# Reworking a nanobody interface against a bacterial AIG2-like domain

A histidine on an exposed strand stands out in this site: an aromatic, partly polar side chain with acidic residues on one side and a greasy helical patch on the other. It belongs to a gamma-glutamylcyclotransferase AIG2-like domain-containing protein from bacteria, and the binder is a nanobody. Everything below, structures and outcomes alike, comes from computer prediction; nothing has been tested at the bench, and whether any of these designs binds is unknown.

Target sequence: MTAATVYLFSYGTLQDKAVQLANFGRELSGSADAMPGYEQSWVEITDPDVLATSGKTHHPILRPGSENSAPISGTVFQITPEELAAADSYEVSDYKRVSVVLQSGIEAWVYVSA

Starting nanobody: QVQLVESGGGLAKPGGSLRLSCVATGTSSRFTNAGWYRQAPGKDRELVAEINIGGRTNYADSVKGRFTISRDDAKNAVYLQMSDLKSEDTAVYYCNINFMKLYRGQFYLLSYWGQGTRVTVSS

This is the structural model for those sequences.
């Protein structure tokens, strides 16, 4: 099987066209979707550059939820394996990439806090 | 901490050339996109030239054919070659370099600006 396309789900800033253009050199193809089985919570931003850029003190993270958790709304994007690898290289941090099945049935990658 | 070091400005005669340099220090990351902006006395800051992660460029109409933006990813540097300078090119030129950071599952576009370098074009 040729893996010419992978799916990346974003509930956050990757949905911004400026982020897409800067990161990939192109606007991404995406569609609305939702991720079940997780809950959104908030953590303190301690990175000085992120504090300065965002103007916020806290930002959302995803944690495993329960069957009663409402799906997290977002956008699923079609990208290449090369683009996914490039995104992984941007910064050393305490995050991880996991695979999930979205409400639509699409199997997608998502970045979550470790 | 990322810092931008600008150089290459100064005084030029009409028809002359200058080359502006902007080097990002304090990071091992490769920058995504960058640009040069300028602000003349009493005017708003305006985009002069920009270059994206793939090397595609965009120029203000007033500088097309005279200015060339380029990047050197090994040095984390962006350059503006200015040729056929005109008096209306007189301004303070600012470098903008952007970096992508993936912080706890979110993408942040970190934008950094140089202190400005003066270019004066006069006969």
């Amino acid at each position: 099987m040729t893996a010419a396309t992978v799916y990346l789900f974003s509930y956050g800033t990757l949905q911004d066209k400026a982020v897409q253009l800067a990161n990939f050199g192109r606007e991404l193809s995406g569609s609305a979707d939702a991720m079940p089985g997780y809950e959104q919570s908030w953590v303190e931003i301690t990175d000085p550059d992120v504090l300065a850029t965002s103007g916020k003190t806290h930002h959302p993270i995803l944690r495993p939820g329960s069957e009663n958790s409402a799906p997290i709304s977002g956008t699923v994007f079609q990208i290449t394996p090369e683009e996914l690898a490039a995104a992984d290289s941007y910064e050393v941090s305490d995050y991880k990439r996991v695979s999930v099945v979205l409400q639509s049935g699409i199997e997608a990658w998502v970045y979550v806090s470790a | 901490q990322v810092q931008l070091v600008e150089s290459g400005g100064g005084l030029a005669k009409p028809g002359g050339s200058l080359r502006l340099s902007c080097v990002a220090t304090g990071t091992s990351s490769r920058f995504t996109n960058a640009g040069w902006y300028r602000q003349a006395p009493g005017k708003d800051r305006e985009l002069v030239a920009e270059i994206n992660i793939g090397g595609r460029t965009n120029y203000a109409d007033s500088v097309k054919g005279r200015f060339t933006i380029s990047r050197d990813d090994a040095k984390n540097a962006v350059y503006l070659q200015m040729s056929d300078l005109k008096s209306e090119d007189t301004a303070v030129y600012y470098c903008n370099i952007n970096f992508m950071k993936l912080y706890r599952g979110q993408f942040y576009l970190l934008s950094y600006w140089g202190q400005g370098t003066r270019v004066t074009v006069s006969s």

Residues are numbered sequentially along each chain, not by an antibody scheme. The histidine is target H59. In the starting model, the binder's CDR3 does most of the work: Y103, R104 and Q106 rest against H59, and Y108 hydrogen-bonds to it. F107 sits among target L14, V19, N23, A87 and Y111, while K101 forms a salt bridge with D47. CDR1 adds T32 against A22 and Y90. Each variant below is built on the best design so far and compared with it.

1. The first variant carries one CDR3 substitution, L110R. It ranks lower than the starting design, which stays in place. In the old model, L110 lies against target D49 and T53; the arginine has no reliably predicted position, so its contacts cannot be read. A plausible reason is that a long, charged side chain fits poorly where a compact nonpolar one sat, even with an acid nearby.

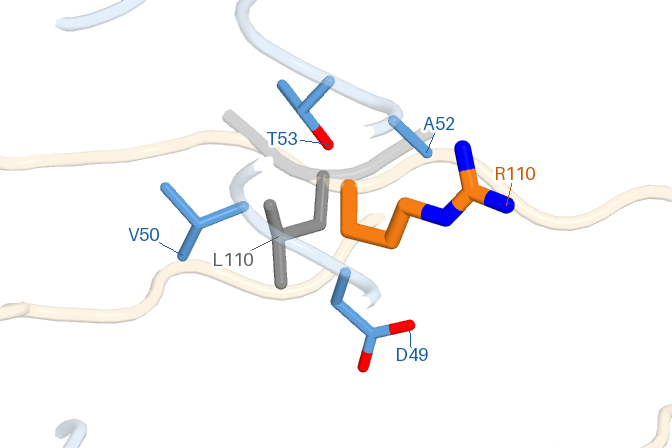
Close-up of L110R, with the old side chain in gray, the new one in orange and target residues D49, V50, A52 and T53 in blue. Here and below, any dashes link polar atoms that lie close in one sampled model; the text follows the consensus of the predictions, so the two can differ.

2. The next variant pairs I53A in CDR2 with K101N in CDR3. Together they are expected to reduce affinity, and neither is kept. I53 makes only light contact around target F24, whereas K101 pairs with D47 and also touches E91. Neither replacement is placed with confidence. Asparagine gives up lysine's positive charge beside two acids, which may contribute, but the variant does not separate the two substitutions.

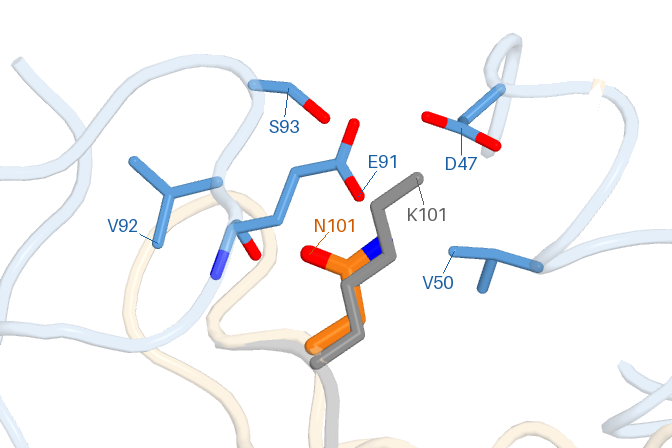
Close-up of K101N, with target residues D47, V50, E91, V92 and S93 drawn.

3. Here the only substitution is F107G, in the middle of CDR3. The variant underperforms in silico by a wide margin, and F107 stays. The phenylalanine ring lies against target L14, V19, N23, A87 and Y111, while its backbone hydrogen-bonds to T13. The model gives no dependable placement for G107. The likely cause is simple: glycine has no side chain with which to fill the space the ring occupied.

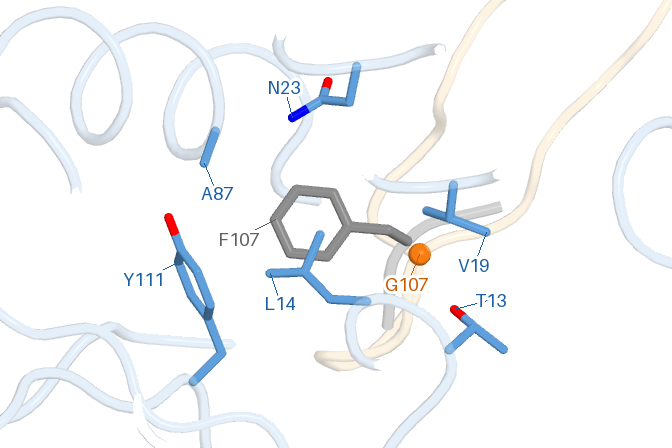
Close-up of F107G, with target residues T13, L14, V19, N23, A87 and Y111 drawn.

4. This variant combines two CDR3 substitutions, Y103W and Y112F. Its rank is essentially unchanged, so the best design so far remains the starting one. W103 still rests on target I45, D47, V50 and H59 but loses the tyrosine's hydrogen bond to the backbone of T46. F112 loses the hydrogen bond to D49 and has no steady contact. Keeping a broad aromatic ring at 103 may offset the lost polar contacts.

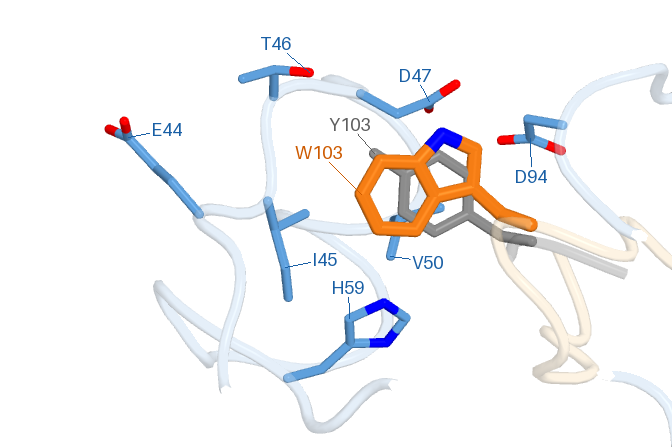
Close-up of Y103W, with target residues E44, I45, T46, D47, V50, H59 and D94 drawn.

5. Two more CDR3 positions change together, through Y108Q and L110I. The pair ranks lower and is set aside. Q108 still touches target V50 but loses the tyrosine's hydrogen bond to H59. I110 keeps D49 and T53 and adds V50, and Y103 and R104 gain hydrogen bonds nearby. The contacts therefore point towards the loss of the aromatic ring at 108, though the two substitutions were not tried apart.

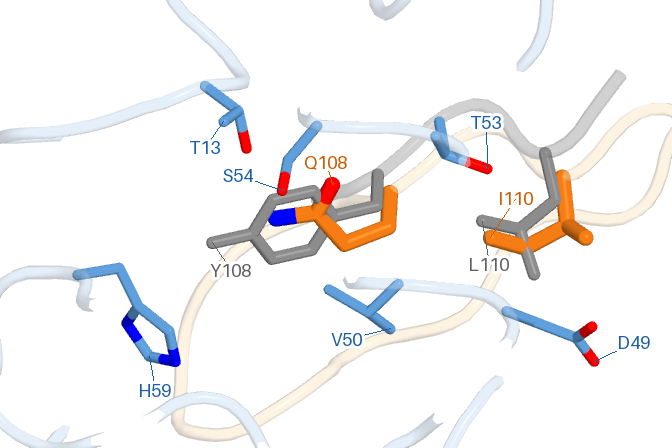
Close-up of Y108Q and L110I, with target residues T13, D49, V50, T53, S54 and H59 drawn.

6. Neighboring CDR3 residues are altered in this variant: R104N and G105F. In silico it underperforms the best design so far, which is retained. R104 lies along target V43, H59 and I61, while G105 only grazes Y11, Y95, Y111 and V112. Neither new residue has a trustworthy position. Phenylalanine brings bulk to a spot that held no side chain, a possible source of strain, but the shorter N104 could equally be involved.

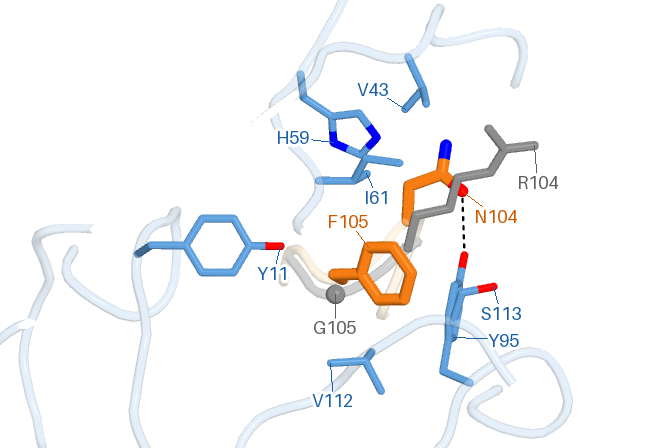
Close-up of R104N and G105F, with target residues Y11, V43, H59, I61, Y95, V112 and S113 drawn.

7. One substitution in CDR2, I53V, is joined by one in CDR3, M100I. This variant ranks higher and becomes the best design so far, carrying V53 and I100 forward. V53 now rests on target F24, where I53 made only slight contact. I100 keeps V19, N23 and Y90 and adds A22. Compact, branched nonpolar side chains may suit this greasy patch, but the gain cannot be assigned to either one. It comes despite the loss of the hydrogen bond between Y112 and D49.

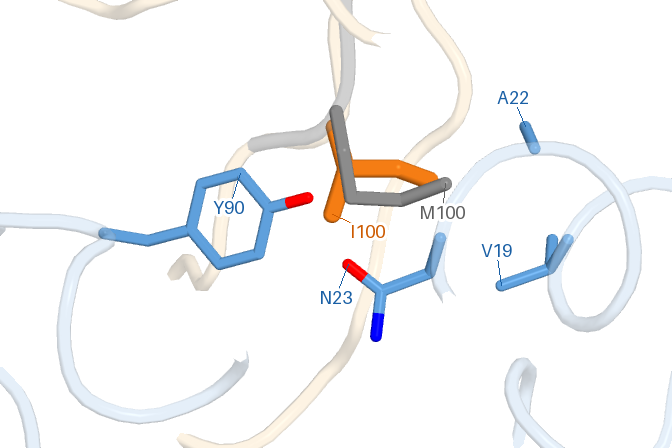
Close-up of M100I, with target residues V19, A22, N23 and Y90 drawn.

8. The CDR3 substitutions Y103H and L110Q are made together. The variant performs about on par with its parent, so neither is adopted. H103 has only slight contact with target H59 and V92, losing the tyrosine's contacts with I45, D47 and V50 and its hydrogen bonds at T46. Q110 likewise touches D49 and V50 only lightly. Contacts this much thinner would suggest a loss; the model does not explain why none appears.

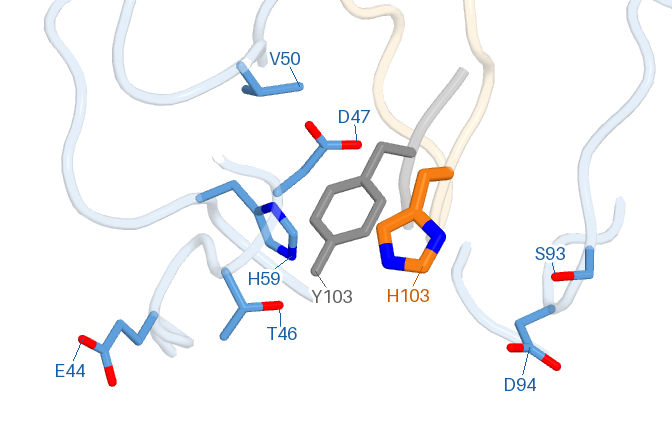
Close-up of Y103H, with target residues E44, T46, D47, V50, H59, S93 and D94 drawn.

9. R30W in CDR1 accompanies I100M in CDR3, the latter restoring the starting residue. A reduced affinity is expected, and the parent is kept. R30 has no steady target contact, and W30 gains only a light one with Y90. M100 holds N23 and Y90 and reaches A87, but leaves V19 and A22. The poorer fit of the longer, more flexible methionine may matter, though the tryptophan's share is unknown.

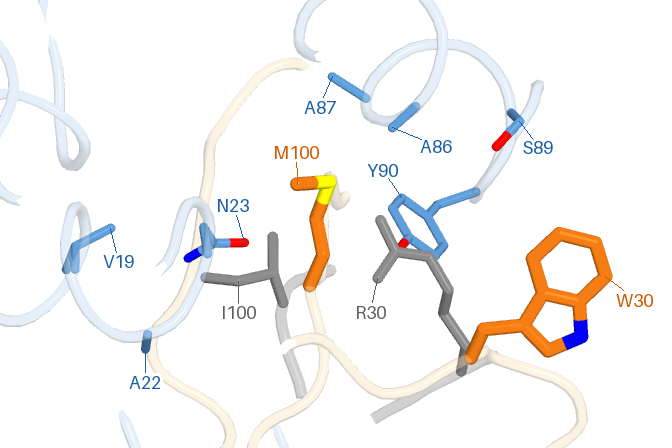
Close-up of I100M and R30W, with target residues V19, A22, N23, A86, A87, S89 and Y90 drawn.

10. Two CDR3 substitutions, L102W and Q106T, make up this variant. It falls far below the best design so far, and both are dropped. L102 sits against target Y95 and Y111; W102 keeps Y111 but trades Y95 for Y90 and E91. T106 touches G12, T13 and H59 without the glutamine's hydrogen bonds to Y11 and the backbone of T13. Tryptophan's greater size may disturb the loop, but the pairing leaves the cause open.

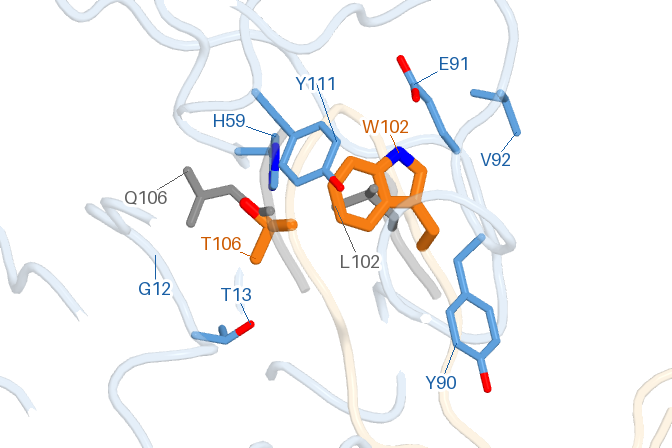
Close-up of L102W and Q106T, with target residues G12, T13, H59, Y90, E91, V92 and Y111 drawn.

11. R104L is tried alone in CDR3. The predicted ranking barely moves, and R104 stays. In the current model the arginine lies against target H59 and S113; L104 keeps H59, adds I61 and D94, and forms a backbone-to-backbone hydrogen bond with S93. The nonpolar part of either side chain can probably cover H59, which would make the arginine's charge dispensable here.

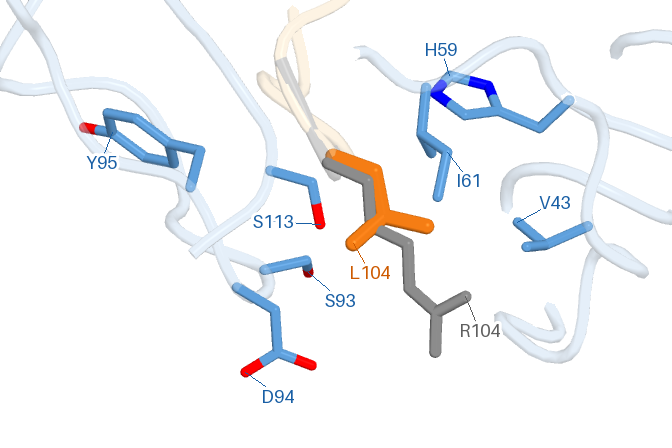
Close-up of R104L, with target residues V43, H59, I61, S93, D94, Y95 and S113 drawn.

12. The single CDR3 substitution this time is Y108R. The variant ranks far lower, leaving the best design so far untouched. Y108 rests on target V50, S54 and H59 and also hydrogen-bonds to H59, while R108 cannot be placed with confidence. Arginine is polar enough to hydrogen-bond, but it lacks the flat aromatic ring and brings a charge, which probably suits this partly nonpolar surface less well.

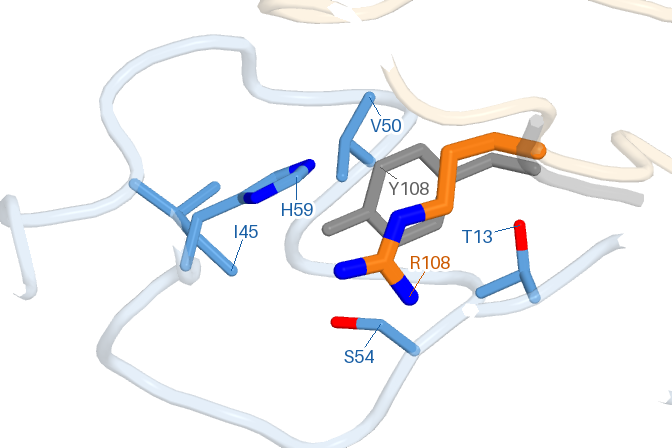
Close-up of Y108R, with target residues T13, I45, V50, S54 and H59 drawn.

13. Position 101 is revisited on its own, with K101H in CDR3. The result is a near tie, and the lysine is retained. K101 forms salt bridges with target D47 and D49; H101 only skims D47, D49, V50 and E91. Histidine can carry a partial positive charge, which may soften the loss among these acids. On this evidence, the modelled salt bridges are not indispensable.

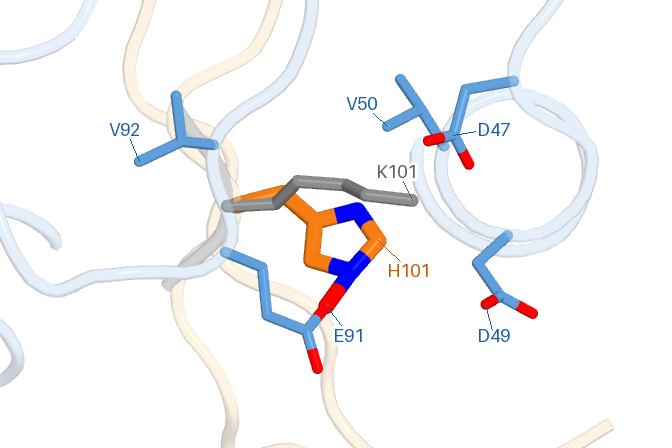
Close-up of K101H, with target residues D47, D49, V50, E91 and V92 drawn.

14. V53I in CDR2, a return to the starting residue, is combined with I100P in CDR3. The variant is expected to reduce affinity greatly, and V53 and I100 remain. V53 contacts target F24, and I100 sits among V19, A22, N23 and Y90; neither replacement has a reliable modelled position. Proline restricts the backbone and may upset the loop. It is the likelier culprit, since the starting design accommodated I53, but the two were not separated.

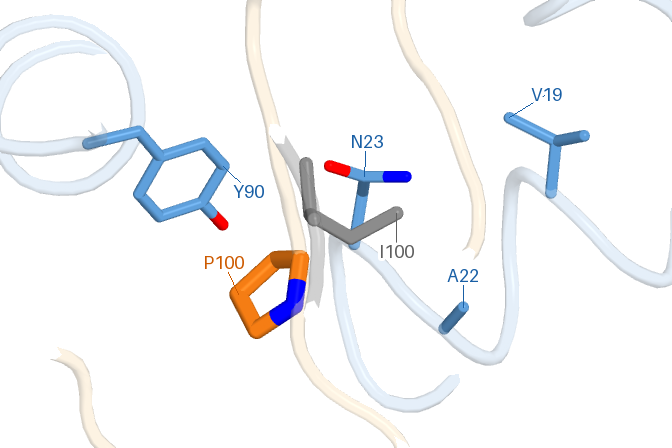
Close-up of I100P, with target residues V19, A22, N23 and Y90 drawn.

15. This variant places two basic residues in CDR3, Y103K and L110R. It underperforms in silico, so Y103 and L110 are kept. K103 touches only target V50, losing I45, D47, H59 and the hydrogen bonds at T46. R110 does form a salt bridge with D49, yet the whole binding pose shifts and I100 leaves V19 and A22. One new charge pair apparently does not repay the lost nonpolar and aromatic contact.

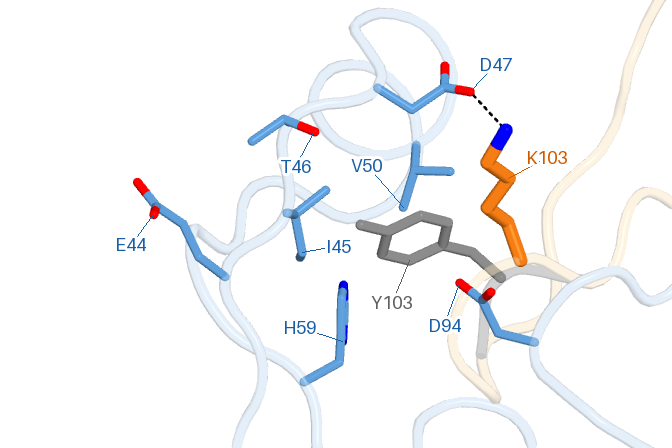
Close-up of Y103K, with target residues E44, I45, T46, D47, V50, H59 and D94 drawn.

16. A lone CDR2 substitution, G54K, is tested. It outperforms its parent, and the best design so far now includes K54. G54 has no steady target contact, whereas K54 lightly touches F24 and E83. The lysine's positive charge near the acidic E83 offers a reasonable explanation, though the modelled contact is slight. With no other substitution present, the predicted gain belongs to this one.

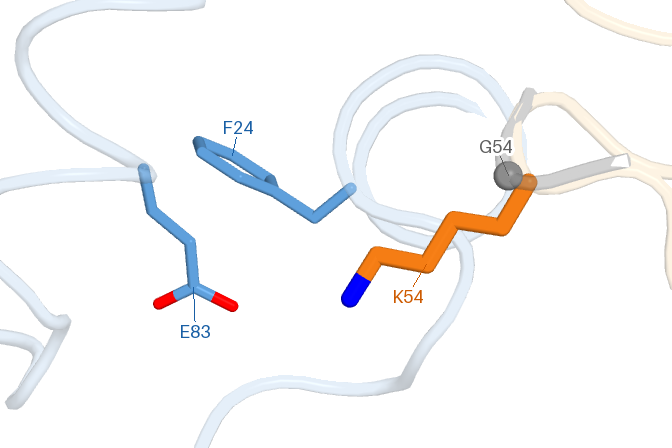
Close-up of G54K, with target residues F24 and E83 drawn.

17. F107Y alters the central CDR3 ring. The variant is predicted to be roughly equivalent, and F107 is retained. Y107 keeps the backbone hydrogen bond to target T13 and its contacts with L14, V19 and Y111, but loses N23 and A87. Q106 also lets go of Y11. Because tyrosine preserves the aromatic ring, it probably preserves most of what the site needs here.

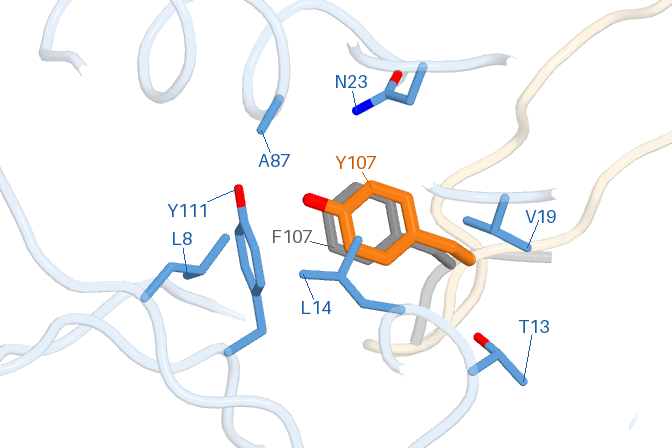
Close-up of F107Y, with target residues L8, T13, L14, V19, N23, A87 and Y111 drawn.

18. In I100S, a small polar residue replaces a nonpolar one in CDR3. The ranking shows no meaningful change, and I100 stays. The isoleucine's contacts with target V19 and A22 disappear; S100 keeps Y90 and hydrogen-bonds to N23. That polar contact may compensate for the lost nonpolar surface. In this model K54 also forms a salt bridge with E83.

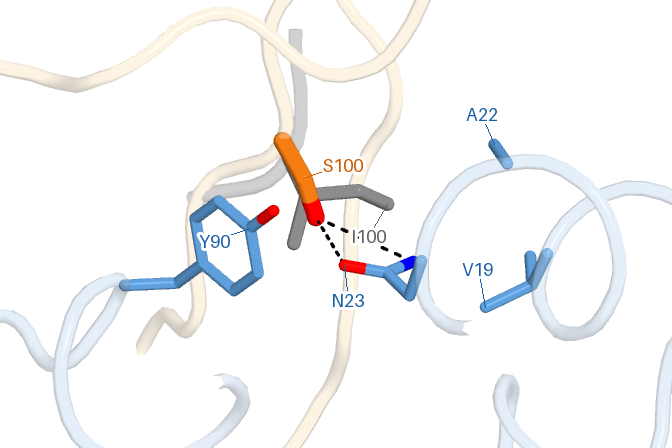
Close-up of I100S, with target residues V19, A22, N23 and Y90 drawn.

19. R104K and F107H are introduced together in CDR3. The variant ranks higher, and both substitutions enter the best design so far. K104 contacts target V43, and its side chain hydrogen-bonds to the backbone of E44. H107 keeps L14, A87, Y111 and the backbone hydrogen bond to T13, while its side chain adds one to the backbone of A87. These new polar contacts may explain the gain, but its division between the two is unknown.

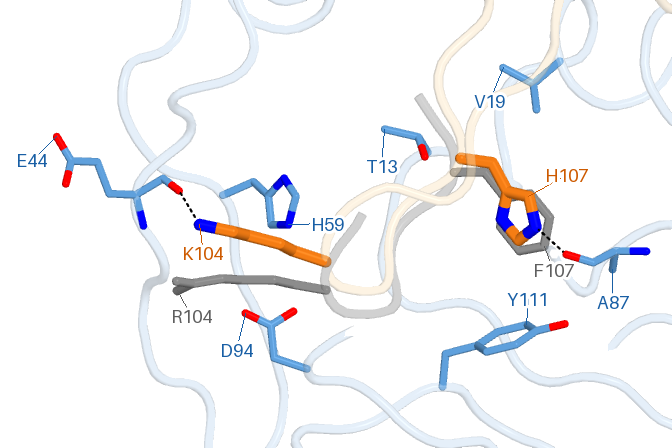
Close-up of F107H and R104K, with target residues T13, V19, E44, H59, A87, D94 and Y111 drawn.

This last variant is the overall best. It carries I53V, G54K, M100I, R104K and F107H, and ranks far above the starting design, with moderate confidence in its predicted interface.

Final design: QVQLVESGGGLAKPGGSLRLSCVATGTSSRFTNAGWYRQAPGKDRELVAEINVKGRTNYADSVKGRFTISRDDAKNAVYLQMSDLKSEDTAVYYCNINFIKLYKGQHYLLSYWGQGTRVTVSS

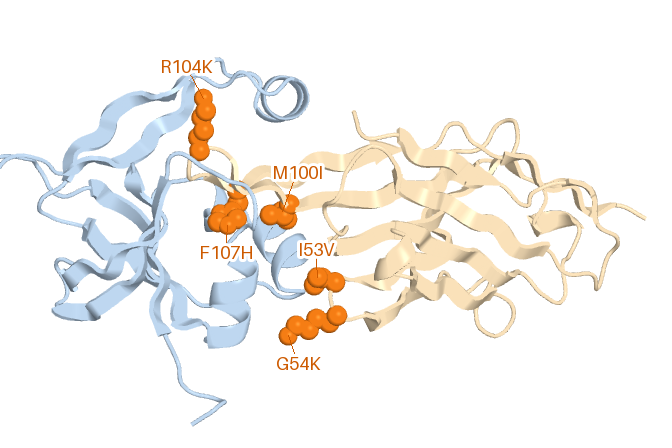
The whole final complex, with the target in pale blue, the binder in pale orange and the side chains that differ from the start as orange spheres.

What this target wants, as far as the predictions go, is a CDR3 rich in aromatic residues, with well-placed polar and basic groups around it. Binder position 107 needs a ring in the pocket near L14 and Y111: phenylalanine and tyrosine rank alike, histidine appears in the best design, and glycine is strongly disfavored. Position 108 favors tyrosine against V50 and H59; arginine ranks far lower, and glutamine falls in a pair. Position 103 seems to accept other aromatic side chains, while lysine there was tried only beside L110R, which already ranks lower alone.

At 110, the predictions favor an uncharged side chain and advise against arginine, even when it pairs with D49. At 101, lysine suits the acidic surface, but histidine does about as well. Position 104 is forgiving: leucine matches arginine, and lysine features in a winning pair. Position 100 accepts isoleucine or serine beside N23, with proline best avoided on the strength of one paired result. Leucine at 102 and glutamine at 106 are safest left alone, since changing both together costs a great deal.

In CDR2, lysine at 54, close to E83, has the clearest support because it was tested alone. Valine at 53, near F24, is favored only as part of a pair. Overall, the predictions favor keeping the aromatic core and adding positive charge at the edge, where acids lie within reach, rather than placing it in the middle of the interface.